Side-chain replacements in a nanobody against mannose-1-phosphate guanyltransferase

The target was a bacterial mannose-1-phosphate guanyltransferase, possibly a single domain of it: MDAVILAGGLGERLRPLTKIIPKPLLPVGERSVLEITLLGLKRSGVRRVFVALNYQSELFKAFLGDGSRWGLQVECSVEDIPLGTAGPLRLFATRLRRPFVVINGDILTNLDFRQLVRYHRRMQAWLTVVTKEIVLPLRYGVVTADGGYIRCVEEKPNLCAEVVAGIYACNPQVFDYIPERTYYTMPELIQRLLAEGKPVAQFPLHDYWLDIGQMEDYERAQELYVKGAFREVLESDGT

The starting nanobody, numbered sequentially rather than by an antibody scheme, was: QVQLQESGGGLVQPGGSLRLSCAASGTDVSDSDLGWYRQAPGKERELVASIDYDGLIDYAESVEGRFTISRDNVKNTLYLQMNSLKPEDTAMYYCRDFNTGSWGQGTQVTVSS

In silico complex, binder last:
């Protein structure tokens, strides 16, 4: 099984911390976010990992080496223009001839990617999008109106949304729908595949998942680590 | 063009065995992720077993311990050994090349007393 890590972000919302250390290299307990991801991929049966780089690529290359430290084969590619969240996948099109998984470099999870690939195959999908339910409590009464009259009021409801979690399973055929050297996003790819009648599956995530976008998210990552959320992933760090 | 041809289906009594074959052309089974699916009448096509290019194997829970997926890289052929067959295993069986998304035409397996 092959995987792609998207590690091209600038980490602006975690500044000034990310002025020195890119988000995927931020420590969580004794490991970086990226190292936890690599160990999770290895545990899931991944052998080859492709890393899309932009900002601070030399630091990433120095950290990753050839991946033998984790029993993986690691190959990097550096984008010389901004390519978005799907555009970087095109950098590996000639090397990815089999179904593969994709994870954003700022995602922390204990997901078993083997289960994701099983699901992707079961659904017969071209693209499987991992999703997470976000629950946002509102502190106000919410009204529904029709014709200028209030029909209903709900006091302090929860707003629920199913969001894209930055984790995917892909067939190689998706590369035909990603333009070369062009800024292209995962929502754009999803919309393009749907418009072409291609199957796009949803994998609802119930495992630990954290998008490290702000300092409070980073603090939550430390708490999860102490609670042993990644114990099984880290225990696979045998030789 | 990738072409997949299944064979080895038939009628068998409960508890019997069959071995399905999927001969591939236009692709190299040693460099492919491959699988077996089945479709019972009125049901969705379901994944039964898979083998990736480096030998990682997965089974559906309903067949684990009874079915064995394997491949012969010299003959360029995928196999499904089905033991201890049950009436619930009655279906059209398809092989799939995950690299290209190609399907075979299918082979019928019928388990009846």
């Amino acid at each position: 099984m092959d995987a792609v890590i998207l590690a091209g972000g600038l980490g602006e919302r975690l500044r000034p911390l990310t002025k020195i250390i890119p988000k995927p290299l931020l420590p969580v307990g004794e490991r970086s976010v990226l190292e936890i991801t690599l160990l999770g991929l290895k545990r899931s049966g991944v052998r080859r990992v492709f890393v899309a780089l932009n900002y601070q690529s030399e630091l990433f290359k120095a950290f990753l080496g050839d991946g033998s430290r984790w029993g993986l084969q690691v190959e990097c590619s550096v984008e010389d223009i901004p390519l978005g969240t799907a555009g970087p996948l095109r950098l590996f099109a000639t090397r990815l001839r089999r179904p593969f998984v994709v994870i954003n470099g700022d995602i922390l999870t204990n997901l078993d990617f083997r289960q994701l690939v099983r699901y992707h195959r079961r659904m017969q999908a071209w693209l499987t999008v991992v999703t997470k339910e976000i629950v946002l409590p509102l502190r106000y009464g919410v009204v529904t109106a029709d014709g200028g009259y209030i029909r209903c009021v709900e006091e302090k409801p929860n707003l629920c949304a199913e969001v894209v979690a930055g984790i995917y399973a892909c067939n190689p055929q998706v590369f035909d729908y990603i333009p070369e050297r062009t800024y292209y996003t995962m929502p754009e790819l999803i919309q393009r595949l749907l418009a072409e009648g291609k199957p796009v599956a949803q994998f609802p995530l119930h495992d630990y998942w954290l998008d490290i976008g702000q300092m409070e998210d980073y603090e939550r990552a430390q708490e999860l680590y102490v609670k042993g959320a990644f114990r099984e992933v880290l225990e696979s760090d045998g030789t | 063009q990738v072409q997949l041809q299944e064979s080895g289906g038939g009628l068998v009594q409960p508890g019997g065995s069959l071995r399905l074959s999927c001969a591939a052309s236009g692709t190299d089974v040693s460099d492919s992720d491959l699988g077996w699916y089945r479709q019972a009448p009125g049901k969705e096509r379901e994944l039964v077993a898979s083998i990736d290019y480096d030998g990682l194997i997965d089974y559906a829970e309903s067949v684990e311990g009874r079915f064995t997926i394997s491949r012969d890289n010299v003959k360029n052929t995928l196999y499904l050994q089905m033991n201890s067959l049950k009436p619930e295993d009655t279906a059209m069986y398809y092989c799939r090349d995950f690299n290209t998304g190609s399907w075979g035409q299918g082979t019928q397996v019928t388990v009846s007393s």

All structures here were modelled, so every effect on binding is a prediction and not a measurement.

With D58Y in CDR2, the models suggested, the binder may well bind the target far less avidly. Asp58 had formed salt bridges with the target's helical Arg114 and Arg118 and rested against the latter. The mutant could not be placed reliably, perhaps because tyrosine added bulk while removing the charge that paired with those arginines. The starting design remained the parent, the best design so far and the basis for each new mutant.

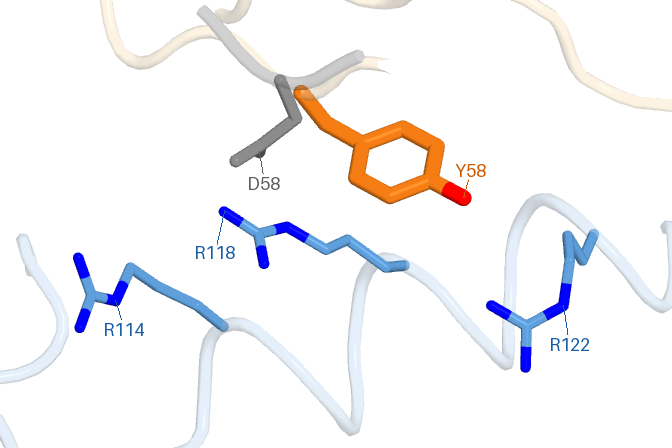
D58Y beside the target's Arg114, Arg118 and Arg122, with the old side chain gray, the new one orange and target residues blue. Each close-up shows one of several predicted models, with close polar atoms joined by dashes; some don't hold up in repeat predictions, and the text doesn't count them.

What T100Y did in CDR3 was reduce predicted binding sharply. Thr100 had made a backbone hydrogen bond to the target's Gln173, whereas Tyr100 hardly reached that residue. Tyrosine has the same backbone groups, so its ring probably shifted the loop out of position. Thr100 stayed.

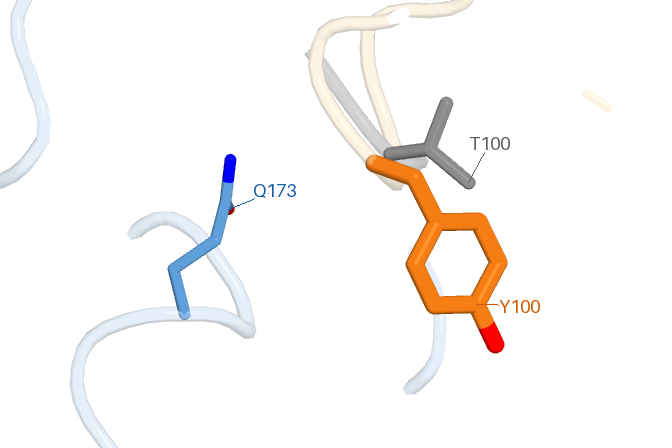
T100Y beside the target's Gln173.

The D58E variant showed much poorer predicted binding. Glutamate preserved the charge that had engaged the target's Arg114 and Arg118, yet no dependable complex emerged. Together with the tyrosine result, this suggested that the site needed aspartate's short reach as well as its charge, and Asp58 was retained.

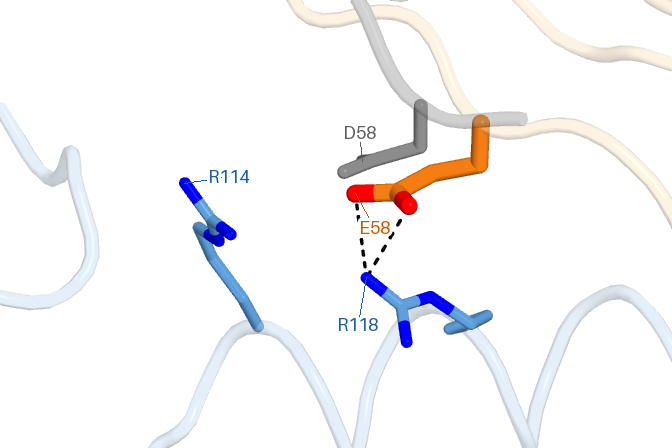
D58E beside the target's Arg114 and Arg118.

The sequence containing N99Y was predicted to bind far more loosely and was dropped. In CDR3, Asn99 had hydrogen-bonded to the backbone of the target's Arg97 and lain against Arg97 and Arg98. The mutant's position was uncertain, but a large ring would plausibly struggle to replace a small amide so close to the target's main chain.

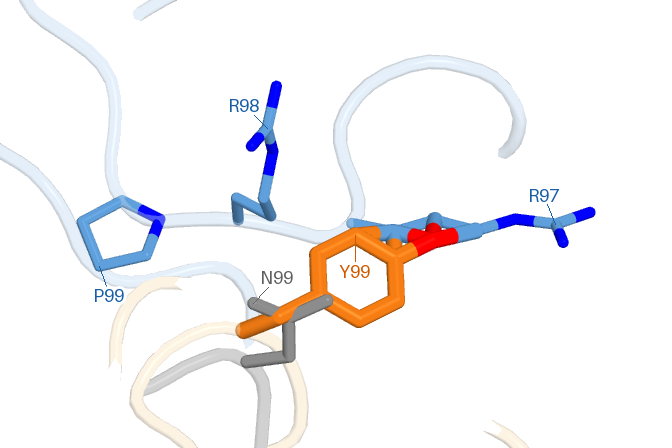
N99Y beside the target's Arg97, Arg98 and Pro99.

The F98E mutant looked like a long step backward in the predictions. The binder's Phe98, also in CDR3, had packed against the target's Pro99 and Arg121, and with glutamate no convincing arrangement was found. Although an acid might seem a natural partner for arginine, this spot probably needed a flat surface against the proline ring and the arginine side chain. The parent was unchanged.

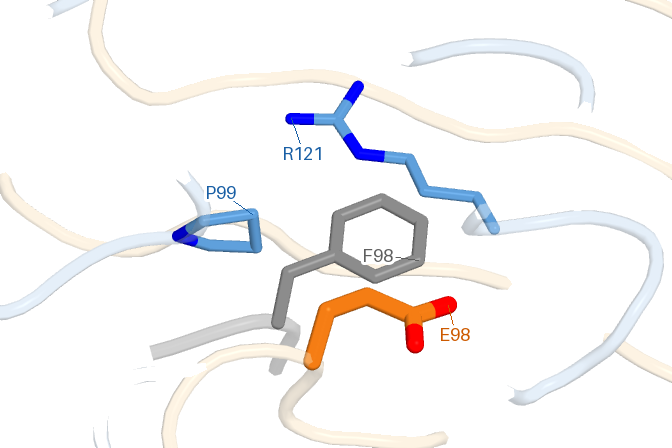
F98E beside the target's Pro99 and Arg121.

With D31N in CDR1, the binder was expected to bind much less avidly. Asp31 had made both a backbone hydrogen bond and a salt bridge to the target's Arg98, and Asn31 kept only the hydrogen bond. The binder's Asp33 picked up a salt bridge to Arg98, apparently without making up the loss. Since asparagine is nearly the same shape as aspartate, the charge was probably what mattered, and Asp31 was kept.

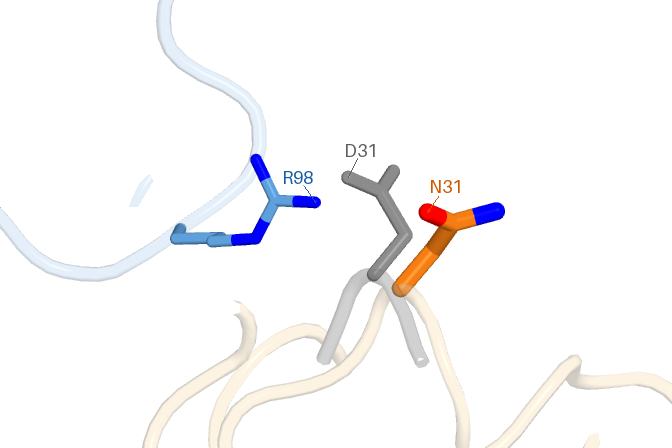
D31N beside the target's Arg98.

The effect of D52L in CDR2 was to cut predicted binding severely. Asp52 had hydrogen-bonded to the backbone of the target's Met1, which a leucine side chain cannot do. The mutant had no trustworthy placement, possibly because a hydrophobic group now faced polar backbone. It was discarded.

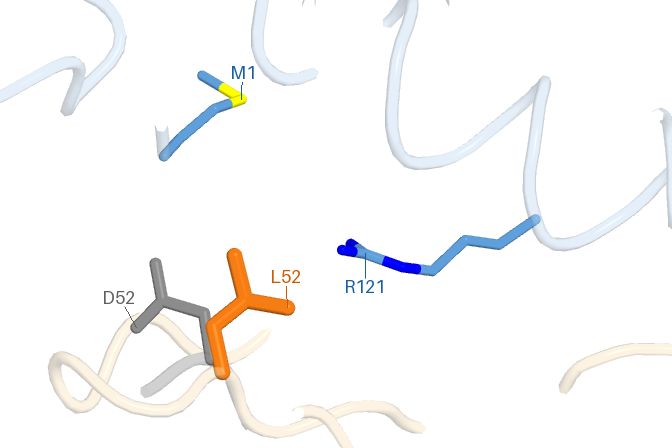
D52L beside the target's Met1 and Arg121.

The S50V variant showed essentially unchanged predicted binding. In CDR2, Ser50 had hydrogen-bonded to the target's Arg121, and Val50 packed against it instead, while the binder's Asp58 lost its salt bridge to Arg114. The hydroxyl therefore seemed dispensable when another small side chain took its place. With no clear gain, the parent kept serine.

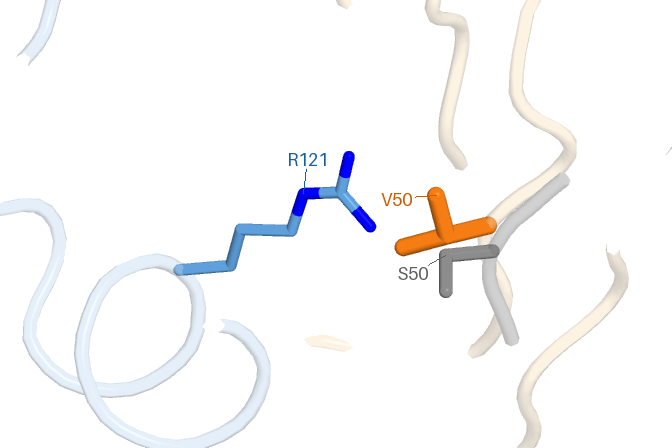
S50V beside the target's Arg121.

The sequence containing L56D bound the target more tightly in the models and became the new parent. Leu56, in CDR2, had simply leaned on the target's Arg114. Asp56 kept that contact and added salt bridges to Arg114 and Arg118, so a carboxylate seemed to suit this positively charged helix better than a hydrocarbon did.

The surrounding contacts shifted too. The binder's Asp58 traded its salt bridge with Arg114 for one with Arg122, and its Tyr53 gained a hydrogen bond to the target's Met1 backbone. The hydrogen bonds from Ser50 to the target's Arg121 and from the Ile57 backbone to Arg114 disappeared. The gain may have reflected this whole rearrangement.

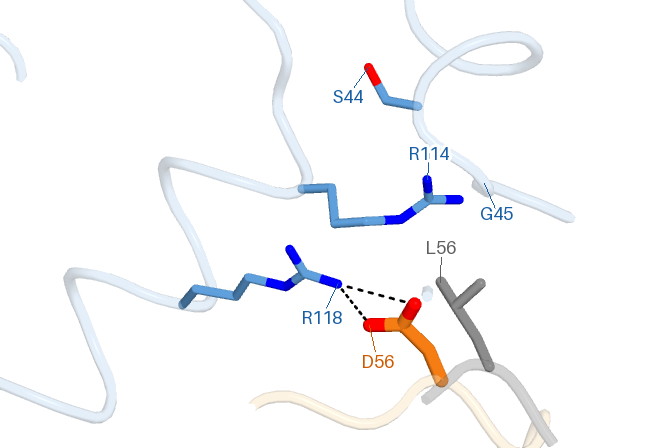
L56D beside the target's Ser44, Gly45, Arg114 and Arg118.

Against this new parent, the Y53W mutant looked like a major predicted setback. Tyr53, in CDR2, had both packed against the target's Arg98 and hydrogen-bonded to the Met1 backbone. Tryptophan preserved only the packing, which suggested that an aromatic ring without tyrosine's hydroxyl was not enough. Tyr53 stayed.

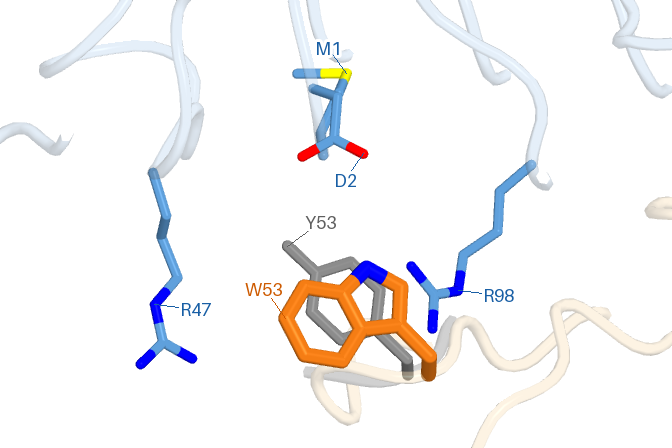
Y53W beside the target's Met1, Asp2, Arg47 and Arg98.

With D54F in CDR2, modelling indicated that the binder may well bind far less avidly. Asp54 had lain against the target's loop residue Arg47 and formed a salt bridge with it. The mutant could not be positioned with any certainty and was set aside. Phenylalanine can stack on arginine, but here that was apparently no substitute for charge pairing.

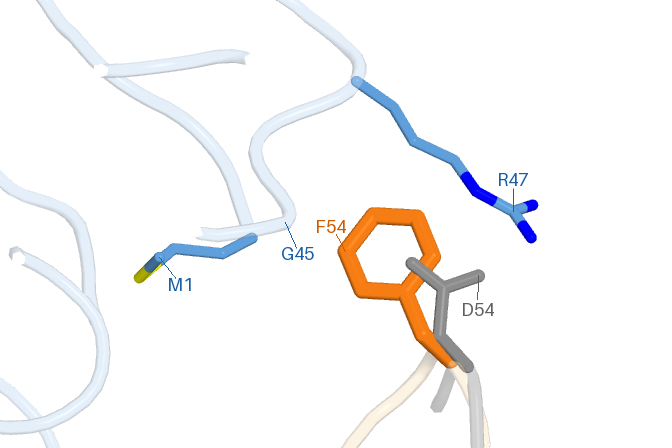
The D54F mutant laid onto the parent's pose, beside the target's Met1, Gly45 and Arg47.

What Y53E did was weaken predicted binding greatly. Glu53 still touched the target's Arg98 and formed a salt bridge with it, as the binder's Asp33 and Asp54 now also did. However, Asp31 lost its own bridge to Arg98, and the hydrogen bond to the target's Met1 was gone. Both replacements of Tyr53 had removed that bond, pointing to it as a likely reason to keep tyrosine. Gathering more acids around one arginine did not compensate, and the parent stood.

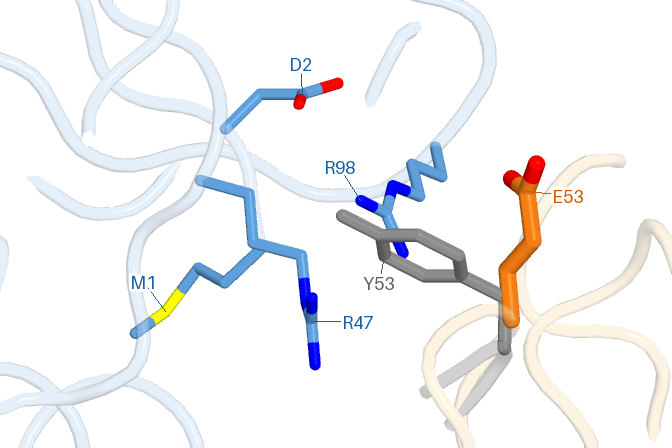
Y53E beside the target's Met1, Asp2, Arg47 and Arg98.

The S50W variant showed far poorer computed binding and was not kept. In this parent Ser50 only grazed the target's Arg121, but tryptophan did not turn that gap into a useful contact, and the complex could not be modelled reliably. Valine had been tolerated in the starting design, so the likely limit was room for a large side chain.

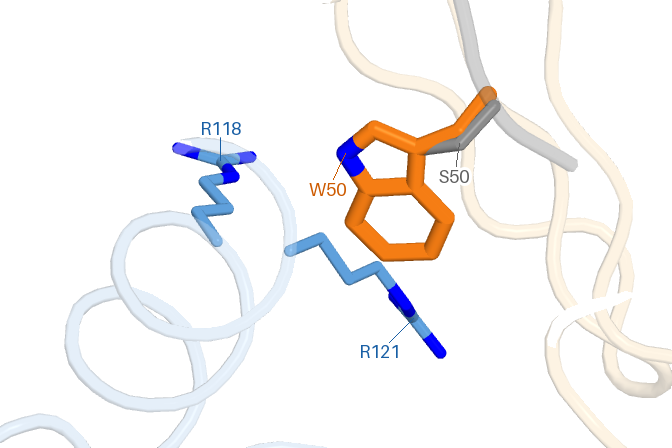
S50W beside the target's Arg118 and Arg121.

The sequence containing D33W was expected to bind much more loosely. Asp33, in CDR1, had sat against the target's Arg98 and Pro99 while forming a salt bridge with Arg121. No credible binding mode was found for the mutant. Lost charge and crowding could each have contributed, and Asp33 remained.

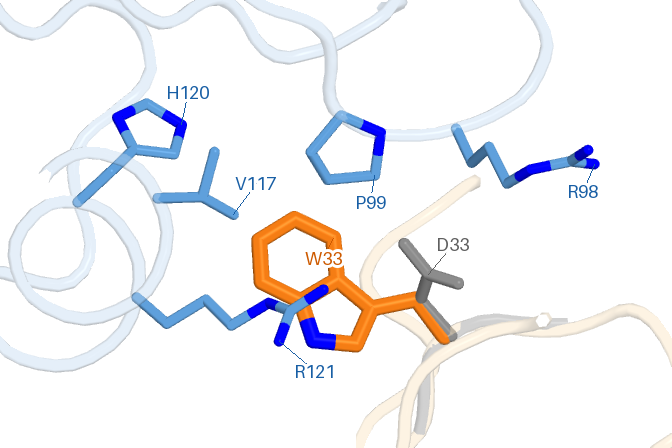
The D33W mutant laid onto the parent's pose, beside the target's Arg98, Pro99, Val117, His120 and Arg121.

The F98Y mutant looked like an improvement in predicted binding and became the parent, carrying L56D with it. Like phenylalanine, Tyr98 packed against the target's Pro99 and Arg121, consistent with the need for a ring that F98E had suggested. Elsewhere, the binder's framework Arg45 gained a hydrogen bond to the target's Gln124, and its Tyr59 gained a backbone hydrogen bond to Arg122, while its Leu47 lost contact with Arg121. The added hydroxyl had no evident partner, so the benefit may have come from a small change in how the nanobody sat.

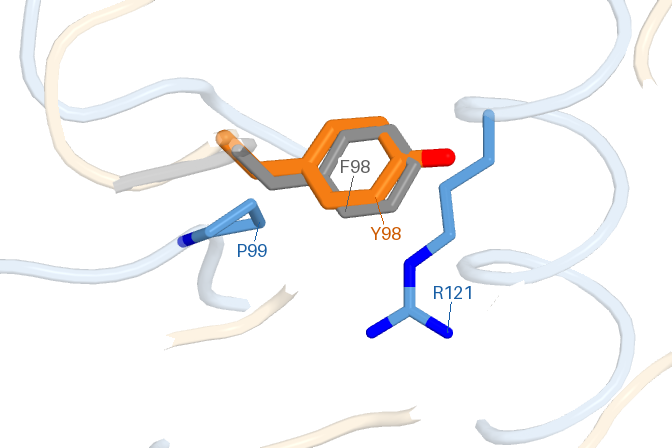
F98Y beside the target's Pro99 and Arg121.

With G101Q in CDR3, the binder was predicted to bind far less avidly than that parent. Gly101 had scarcely touched the target's Gln173, whereas Gln101 packed against and hydrogen-bonded to both Asn171 and Gln173. These added contacts did not explain the result. The loop may have needed glycine's backbone freedom, and glycine was retained.

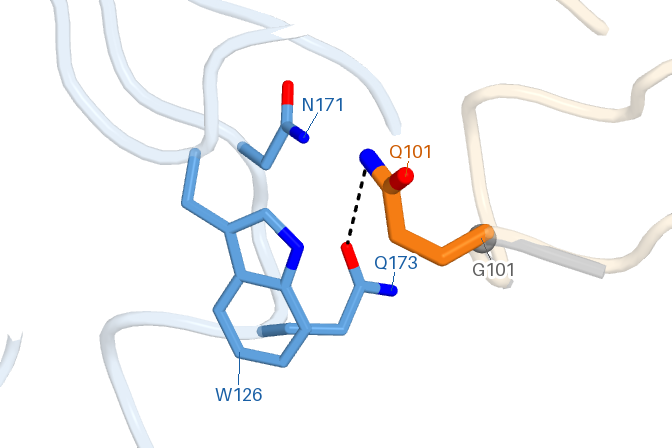
G101Q beside the target's Trp126, Asn171 and Gln173.

What S50W did, when tried in the parent carrying Tyr98, was again reduce predicted binding sharply. Ser50 still made only glancing contact with the target's Arg121, and the mutant again lacked a reliable placement. The repeat supported the inference that tryptophan was too large here, and serine stayed.

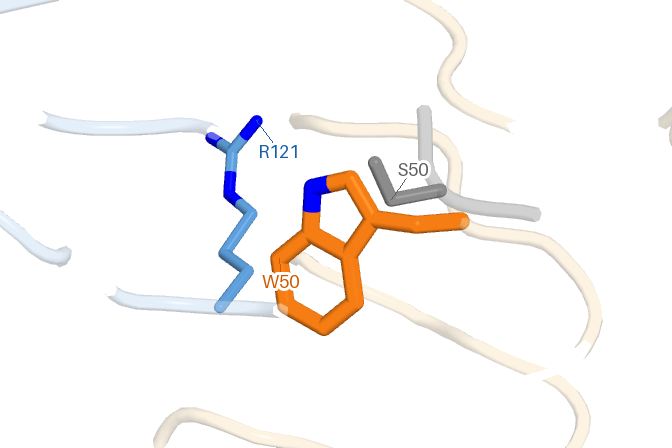
S50W in the Tyr98 parent, beside the target's Arg121.

The best design overall combined L56D and F98Y. It was predicted to bind far better than the starting nanobody, with a confidently modelled interface, and its sequence was: QVQLQESGGGLVQPGGSLRLSCAASGTDVSDSDLGWYRQAPGKERELVASIDYDGDIDYAESVEGRFTISRDNVKNTLYLQMNSLKPEDTAMYYCRDYNTGSWGQGTQVTVSS

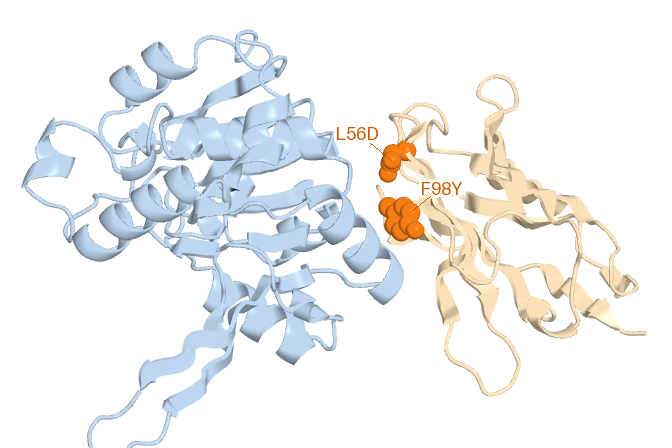
The final complex, with the target pale blue, the binder pale orange and the side chains that differ from the start shown as orange spheres.

Overall, the predictions favored short acidic side chains spread across the target's arginines. In the final model, the binder's Asp31 paired with the target's Arg97 and Arg98, Asp33 with Arg121, Asp54 with Arg47, Asp56 with Arg114 and Arg118, and Asp58 with Arg122. Aspartate was also preferred to leucine at binder position 52, although it had no clear contact in that model.

Alongside those charges, the predictions favored tyrosine at binder position 53, reaching the target's Met1 backbone and Arg98, and an aromatic ring, preferably tyrosine, at position 98 against Pro99 and Arg121. Compact residues suited the binder's Ser50, Asn99, Thr100 and Gly101 positions, with Asn99 and Thr100 linking CDR3 to the target's Arg97 and Gln173. The framework's Tyr37, Arg45 and Leu47 contacted the target's Arg121, Gln124 and Arg122 respectively, but were never varied.

The changes to avoid, by these predictions, were neutralizing the binder's aspartates, lengthening Asp58, exchanging Tyr53 or Tyr98 for an acid, and putting large rings in place of small residues. Extra contacts alone did not ensure better predicted binding.